# Side-chain swaps in a nanobody facing a heavy-metal-associated domain

A cysteine near the start of a helix marks this site, paired with a second cysteine in the preceding loop. The target is a heavy-metal-associated domain-containing protein from Solimonas, possibly represented here by a single domain. All structures and binding outcomes are computed, and none has been checked by experiment.

Target sequence: MSATDYRYHLPDLHCESCERAVRRRLAREPQVESVDVDLAGRQIVVHGRAPGLDAALRAALQSAGFQPQPGAPGDA

Starting nanobody: QVQLQESGGGLVQAGGSLRLSCAASGNLSSFELMGWYRQAPGKEREFVAAIHSSGSTNYADSVKGRFTISRDNAKNTVYLQMNSLKPEDTAVYYCASIVDDYWGQGTQVTVSS

The two are predicted to dock like this:
Amino acid sequence: MSATDYRYHLPDLHCESCERAVRRRLAREPQVESVDVDLAGRQIVVHGRAPGLDAALRAALQSAGFQPQPGAPGDA
Amino acid sequence: QVQLQESGGGLVQAGGSLRLSCAASGNLSSFELMGWYRQAPGKEREFVAAIHSSGSTNYADSVKGRFTISRDNAKNTVYLQMNSLKPEDTAVYYCASIVDDYWGQGTQVTVSS
């Protein structure tokens, strides 16, 4: 796992509209390079430009109405 | 276009309760994820609560256990029940369609000690 990649489980990520809201909110963060979304698994991977972004990313996701949880490595 | 109209704000003493309403009109897909935000004078706007069309809810830590968000899909209306109000809850409260980034005009809530 890269020190600049951040994996979250978002239990409320139910739909394409919710994915759009996640992507829009994270696009406002200058240290976010890109976001991979797995709707079926309700998980995202945030590819950051720097280490130490976890707190800021959790706050951003909460402000978009989600409760980010740690993504479990190896989950299918 | 989507329109959001907040109501229910006012002046209340600490420990009191208020219920905010947000009447929404427009495309139902815009209401899949609705929320309440607030902005106190001189501060940045902060997240309060969100509700998904499935009924799932999320709250800011500062309001958990005191505020309850709910929705009435038949009326396209979202509610925020605010209990055990504190002076630090004083703010303009905004209803939002989070997925479409639309905001209402806001309703003032003032909590006096």

Numbering is sequential along each chain and follows no antibody scheme. Every swap is in the binder, and each mutant is built on and compared with the reference, the best design so far.

## CDR3 and the arginine-bearing helix

For the D100Q mutant, the interface is predicted to bind worse. In CDR3, D100 only grazes target R24, yet with glutamine no reliable complex emerges. So faint a contact explains little, though a negative charge may be useful near the helix's arginines.

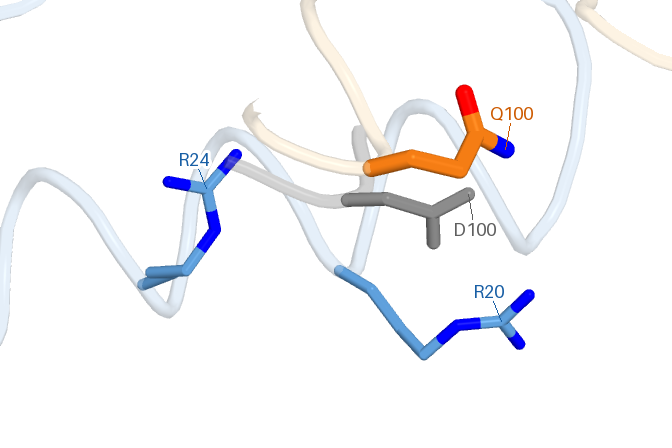
D100Q beside target R20 and R24, with the old side chain gray, the new one orange and target residues blue. Dashes in these pictures mark polar contacts in a single prediction; the text counts only contacts that most of the models share.

Predicted binding strength for V99L is lower than for the reference. V99 rests against target S17, and its backbone hydrogen-bonds to target R24. The leucine mutant has no dependable pose, suggesting that this spot suits valine's compact, branched shape.

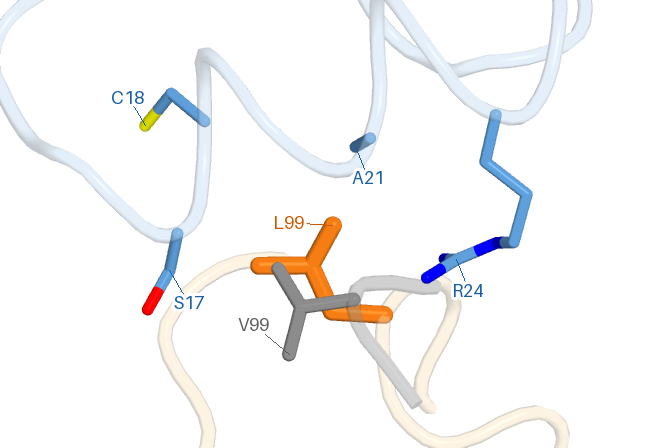
V99L with target S17, C18, A21 and R24.

## CDR2 and the target loops

The sequence containing N58R is expected to bind more loosely. In CDR2, N58 hydrogen-bonds to target D12 and the G65 backbone, and lies against target G65, F66 and Q67. With arginine the binder's placement becomes uncertain, perhaps because a long side chain cannot fit so close to the loop.

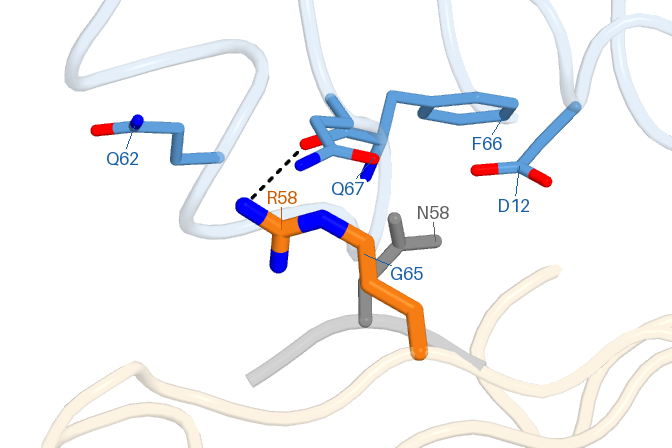
N58R with target D12, G65, F66 and Q67.

Versus the reference, H52G with S56D and Y59F is predicted to bind worse. H52 leans on target H14, S56 brushes target D12 and H14, and Y59 has no steady partner. The mutant finds no settled position. Removing a ring and placing an acid near target D12 are both plausible costs, but they cannot be separated.

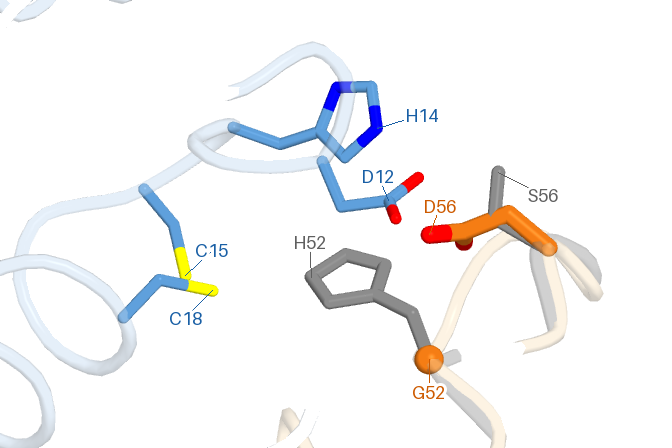
S56D and H52G laid onto the earlier design's pose, near target D12, H14, C15 and C18.

S54L makes for an essentially unchanged binder in the model. Serine scarcely reaches target H14, whereas leucine lies against it. Added hydrophobic contact alone seems to bring little here, and the swap is not kept.

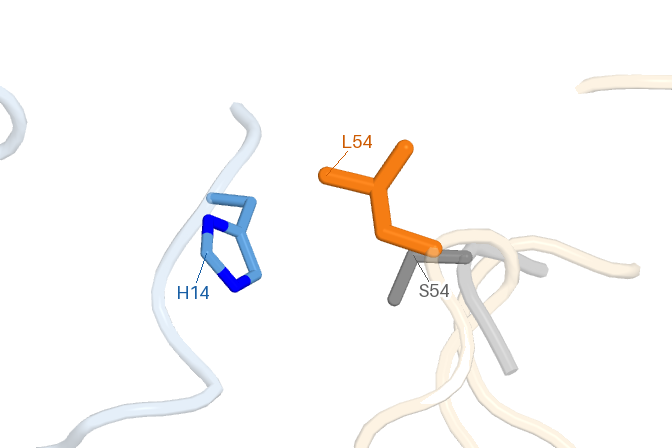
S54L beside target H14.

## The helix face and neighboring loops

With V99Y, predicted binding worsens. Valine's contacts with target S17 and R24 give way to an unresolved complex. The larger ring probably crowds the helix, in line with the leucine result.

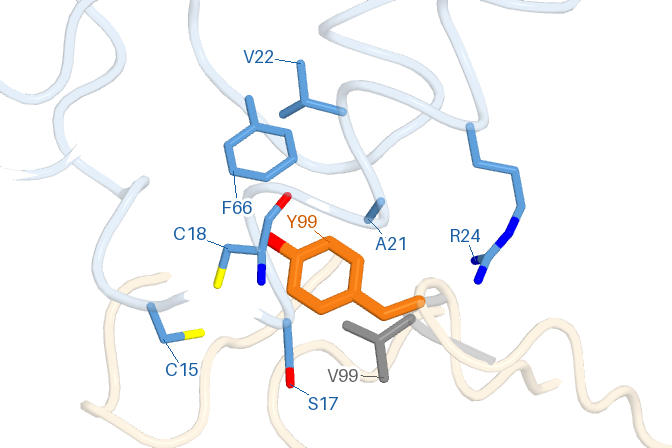
V99Y laid onto the earlier design's pose, near target S17, C18, A21 and R24.

For the S54H mutant, the modelled interface binds better. Histidine turns a glancing touch on target H14 into close contact. Binder H52 meanwhile leaves target H14, settles against target D12 and F66, and hydrogen-bonds to the target G65 backbone. Since leucine also reaches target H14 without benefit, the polar ring or the shift of its neighbor may be what counts. S54H becomes the reference.

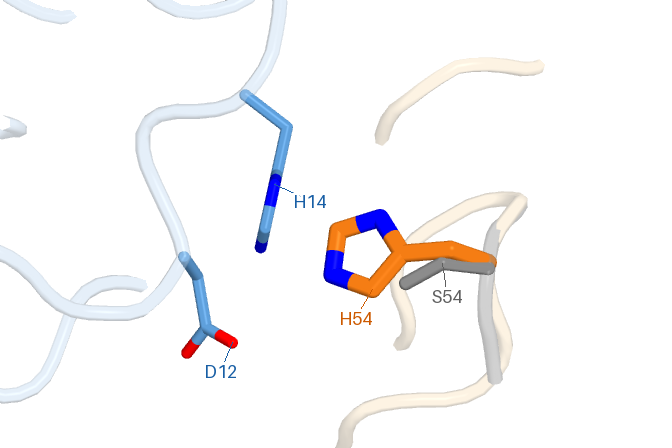
S54H with target D12 and H14.

Computed binding strength for S29L with V99Y and D101P is far lower than for the reference. S29 in CDR1 skims target S17, V99 meets target S17 and R24, and D101 lies along target R24. No credible pose remains. V99Y is unfavorable alone and proline may distort CDR3, but each swap's share is unknown.

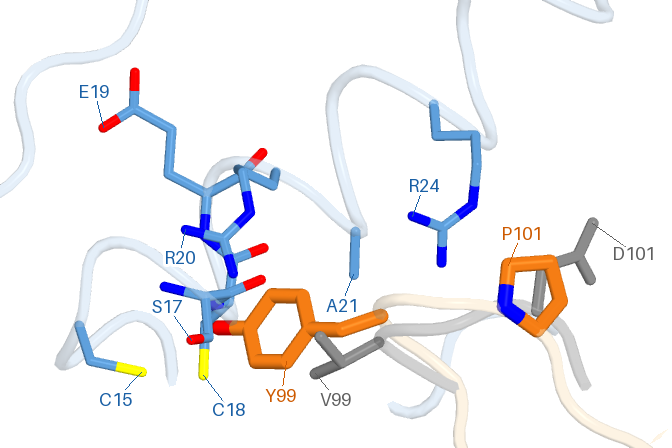
V99Y and D101P laid onto the earlier design's pose, near target S17, R20, A21 and R24.

The sequence containing N58K is predicted to bind far more loosely. Asparagine's hydrogen bonds to target D12 and G65 have no clear replacement, as the complex is poorly defined. Lysine, like arginine, could in principle pair with target D12, but a long cation seems ill suited here.

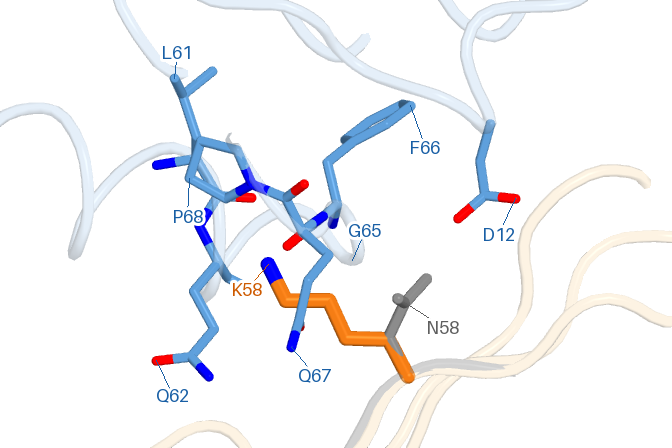
N58K laid onto the earlier design's pose, near target D12, G65, F66 and Q67.

Versus the reference, V99W is expected to bind far worse. Valine sits snugly by target S17, while the tryptophan mutant cannot be placed reliably. The indole is probably too bulky to preserve the backbone hydrogen bond to target R24.

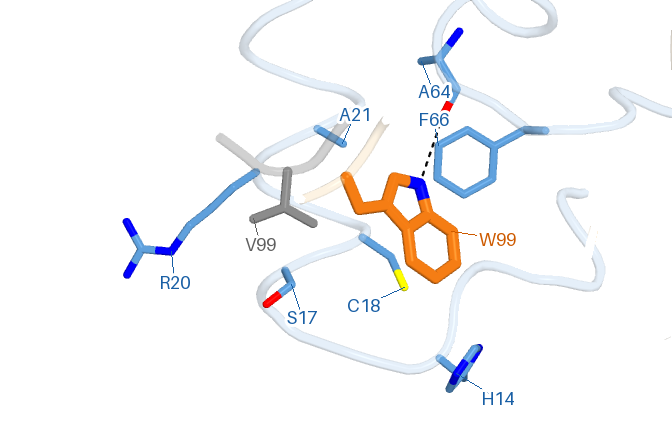
V99W with target S17, C18, R20 and A21.

## Around target D12 and F66

S56R makes for a worse binder in the prediction. In the current reference, S56 hydrogen-bonds to target D12. Arginine instead lies against that aspartate and forms a salt bridge, so the contacts do not explain the decline. An exposed ion pair may not repay the cost of ordering a long side chain.

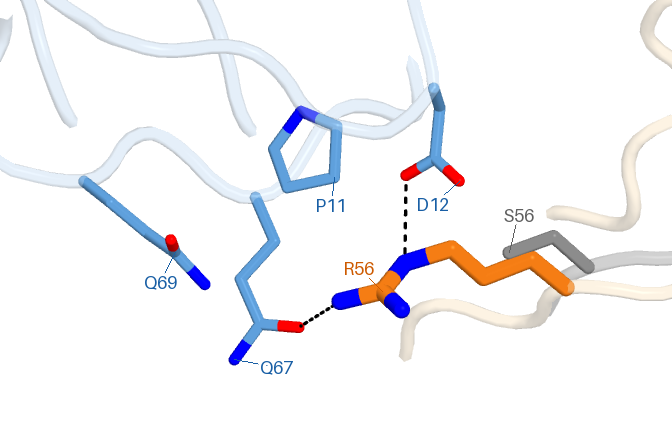
S56R with target P11, D12, Q67 and Q69.

With S56F, computed binding worsens. Phenylalanine cannot supply serine's hydrogen bond to target D12, and the pose becomes doubtful. Together with the arginine result, this suggests a preference for a small polar group.

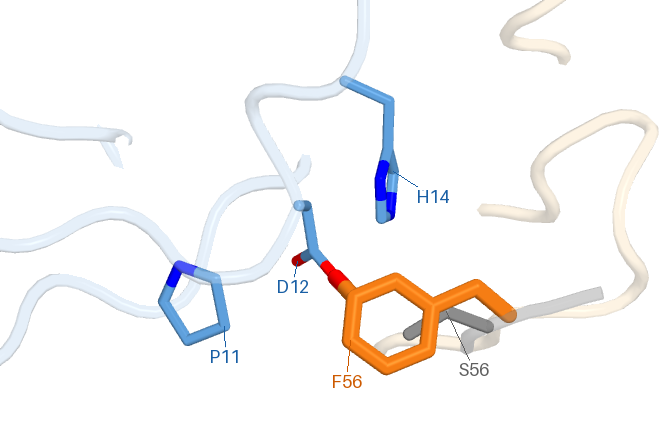
S56F with target P11, D12 and H14.

For the mutant combining S29P, L33Y and V99A, the interface is predicted to bind far worse. S29 barely reaches target S17, L33 rests on target F66, and V99 holds against the helix. The mutant yields no convincing complex. Alanine may leave a gap, tyrosine may crowd target F66 and proline may bend CDR1, but none is isolated.

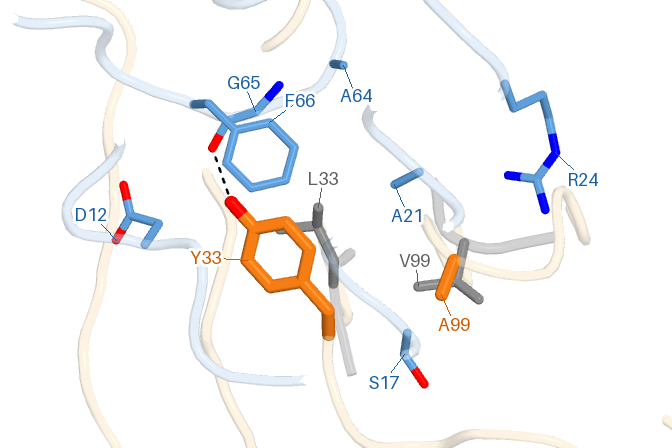
V99A and L33Y with target S17, A21, R24 and F66.

Predicted binding strength for H52F with S53G and N58S is higher than for the reference. F52 keeps histidine's contacts with target D12 and F66, and trades its hydrogen bond to target G65 for packing against target G65 and C18. S58 retains the G65 backbone hydrogen bond and Q67 contact on the target, giving up asparagine's other contacts. Position 53 has no steady partner before or after.

Elsewhere, binder F47 leaves target Q62, binder A50 leaves target G65, and the backbone of binder I98 loses its hydrogen bond to target R24. A nonpolar ring between the target's cysteine and phenylalanine could outweigh these losses, although no swap can be credited individually. All three enter the reference.

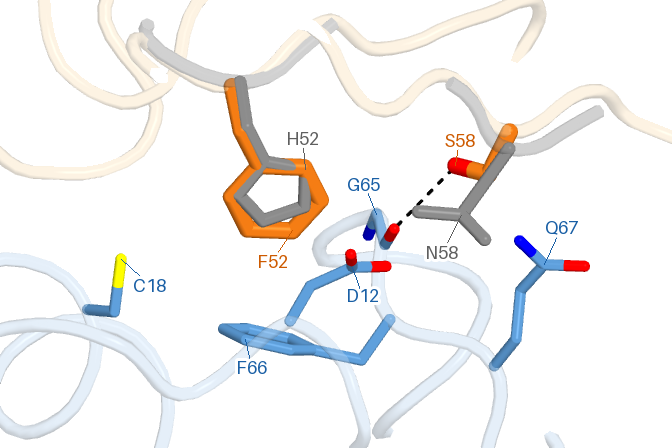
H52F and N58S with target D12, C18, G65, F66 and Q67.

## The cysteine pair and its helix

The sequence containing V99L, now built on this reference, is expected to bind far more loosely. Valine still meets target S17 and R24, and leucine again leaves the pose undetermined. The remodelled CDR2 apparently does not relax the fit required here.

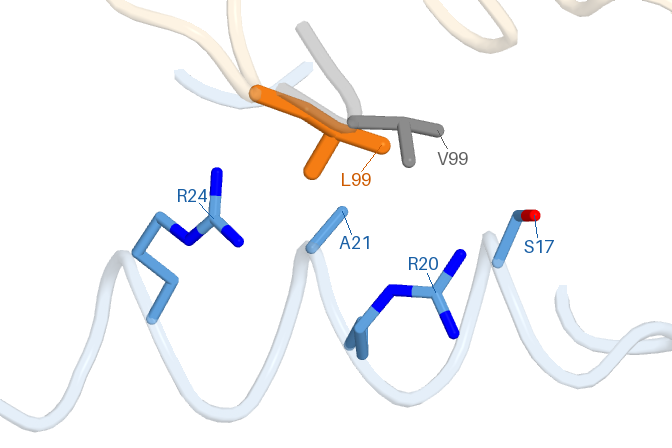
V99L with target S17, R20, A21 and R24.

Versus the reference, E32Y is predicted to bind better. In CDR1, glutamate contacts only target S17, whereas tyrosine spreads across target C15, S17 and C18. Binder D100 also gains a salt bridge to target R20. A broad, uncharged ring probably suits the polarizable sulfurs better than a carboxylate does. E32Y is carried into the reference.

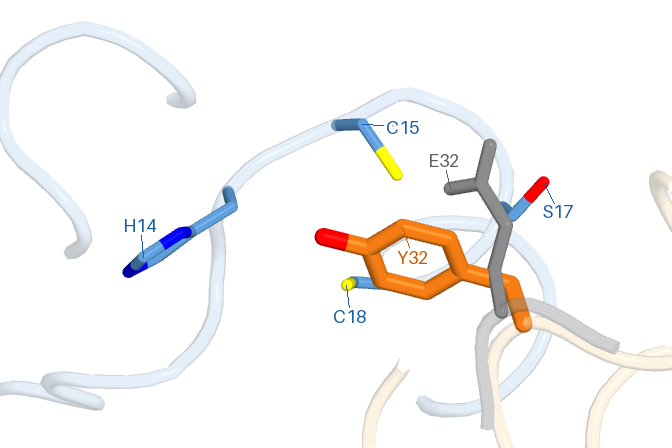
E32Y with target H14, C15, S17 and C18.

S29Y with I98F and D100N makes for a far worse binder in the model. S29 lightly touches target S17 and R20, I98 sits on target A64, and D100 pairs with target R20. The mutant has no trustworthy pose. Asparagine cannot form that salt bridge and the new rings may crowd the interface, but their effects are entangled.

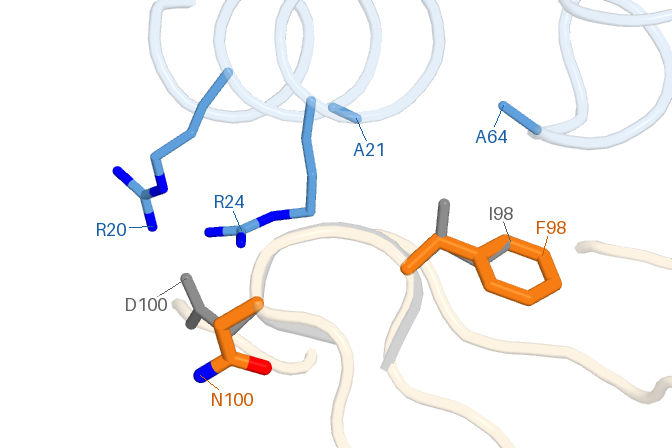
I98F and D100N laid onto the earlier design's pose, near target R20, A21, R24 and A64.

## The whole interface

The best design carries E32Y, H52F, S53G, S54H and N58S. It has a confidently modelled interface and is predicted to bind far better than the starting nanobody.

Final sequence: QVQLQESGGGLVQAGGSLRLSCAASGNLSSFYLMGWYRQAPGKEREFVAAIFGHGSTSYADSVKGRFTISRDNAKNTVYLQMNSLKPEDTAVYYCASIVDDYWGQGTQVTVSS

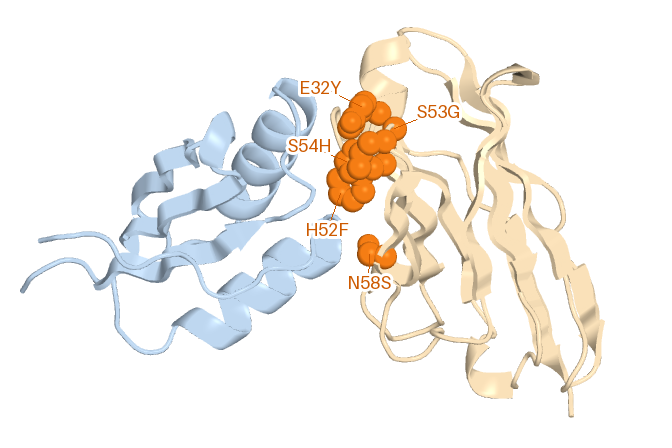
The final complex, with the target pale blue, the binder pale orange and the side chains that differ from the start as orange spheres.

The predictions favor aromatic cover around the target's cysteines. Binder Y32 spans target C15, S17 and C18, while binder F52, introduced only in combination, links target C18 to G65 and F66. Binder L33 also rests on target F66. Framework Y37 hydrogen-bonds to the target S63 backbone and framework F47 covers target S63 and G65, though neither is varied.

Along the target loops, the predictions favor modest polar side chains. Binder H54 hydrogen-bonds to target D12 and H14 in the final model, binder S56 to target D12, and binder S58 to the target G65 backbone. On the helices, they favor keeping binder V99 against target S17 and R20, binder D100 paired with target R20, binder D101 along target R24 and binder I98 on target A64.

The swaps to avoid, by these predictions, are larger residues at 99, long cations at 58, arginine or phenylalanine at 56, and loss of the acid at 100.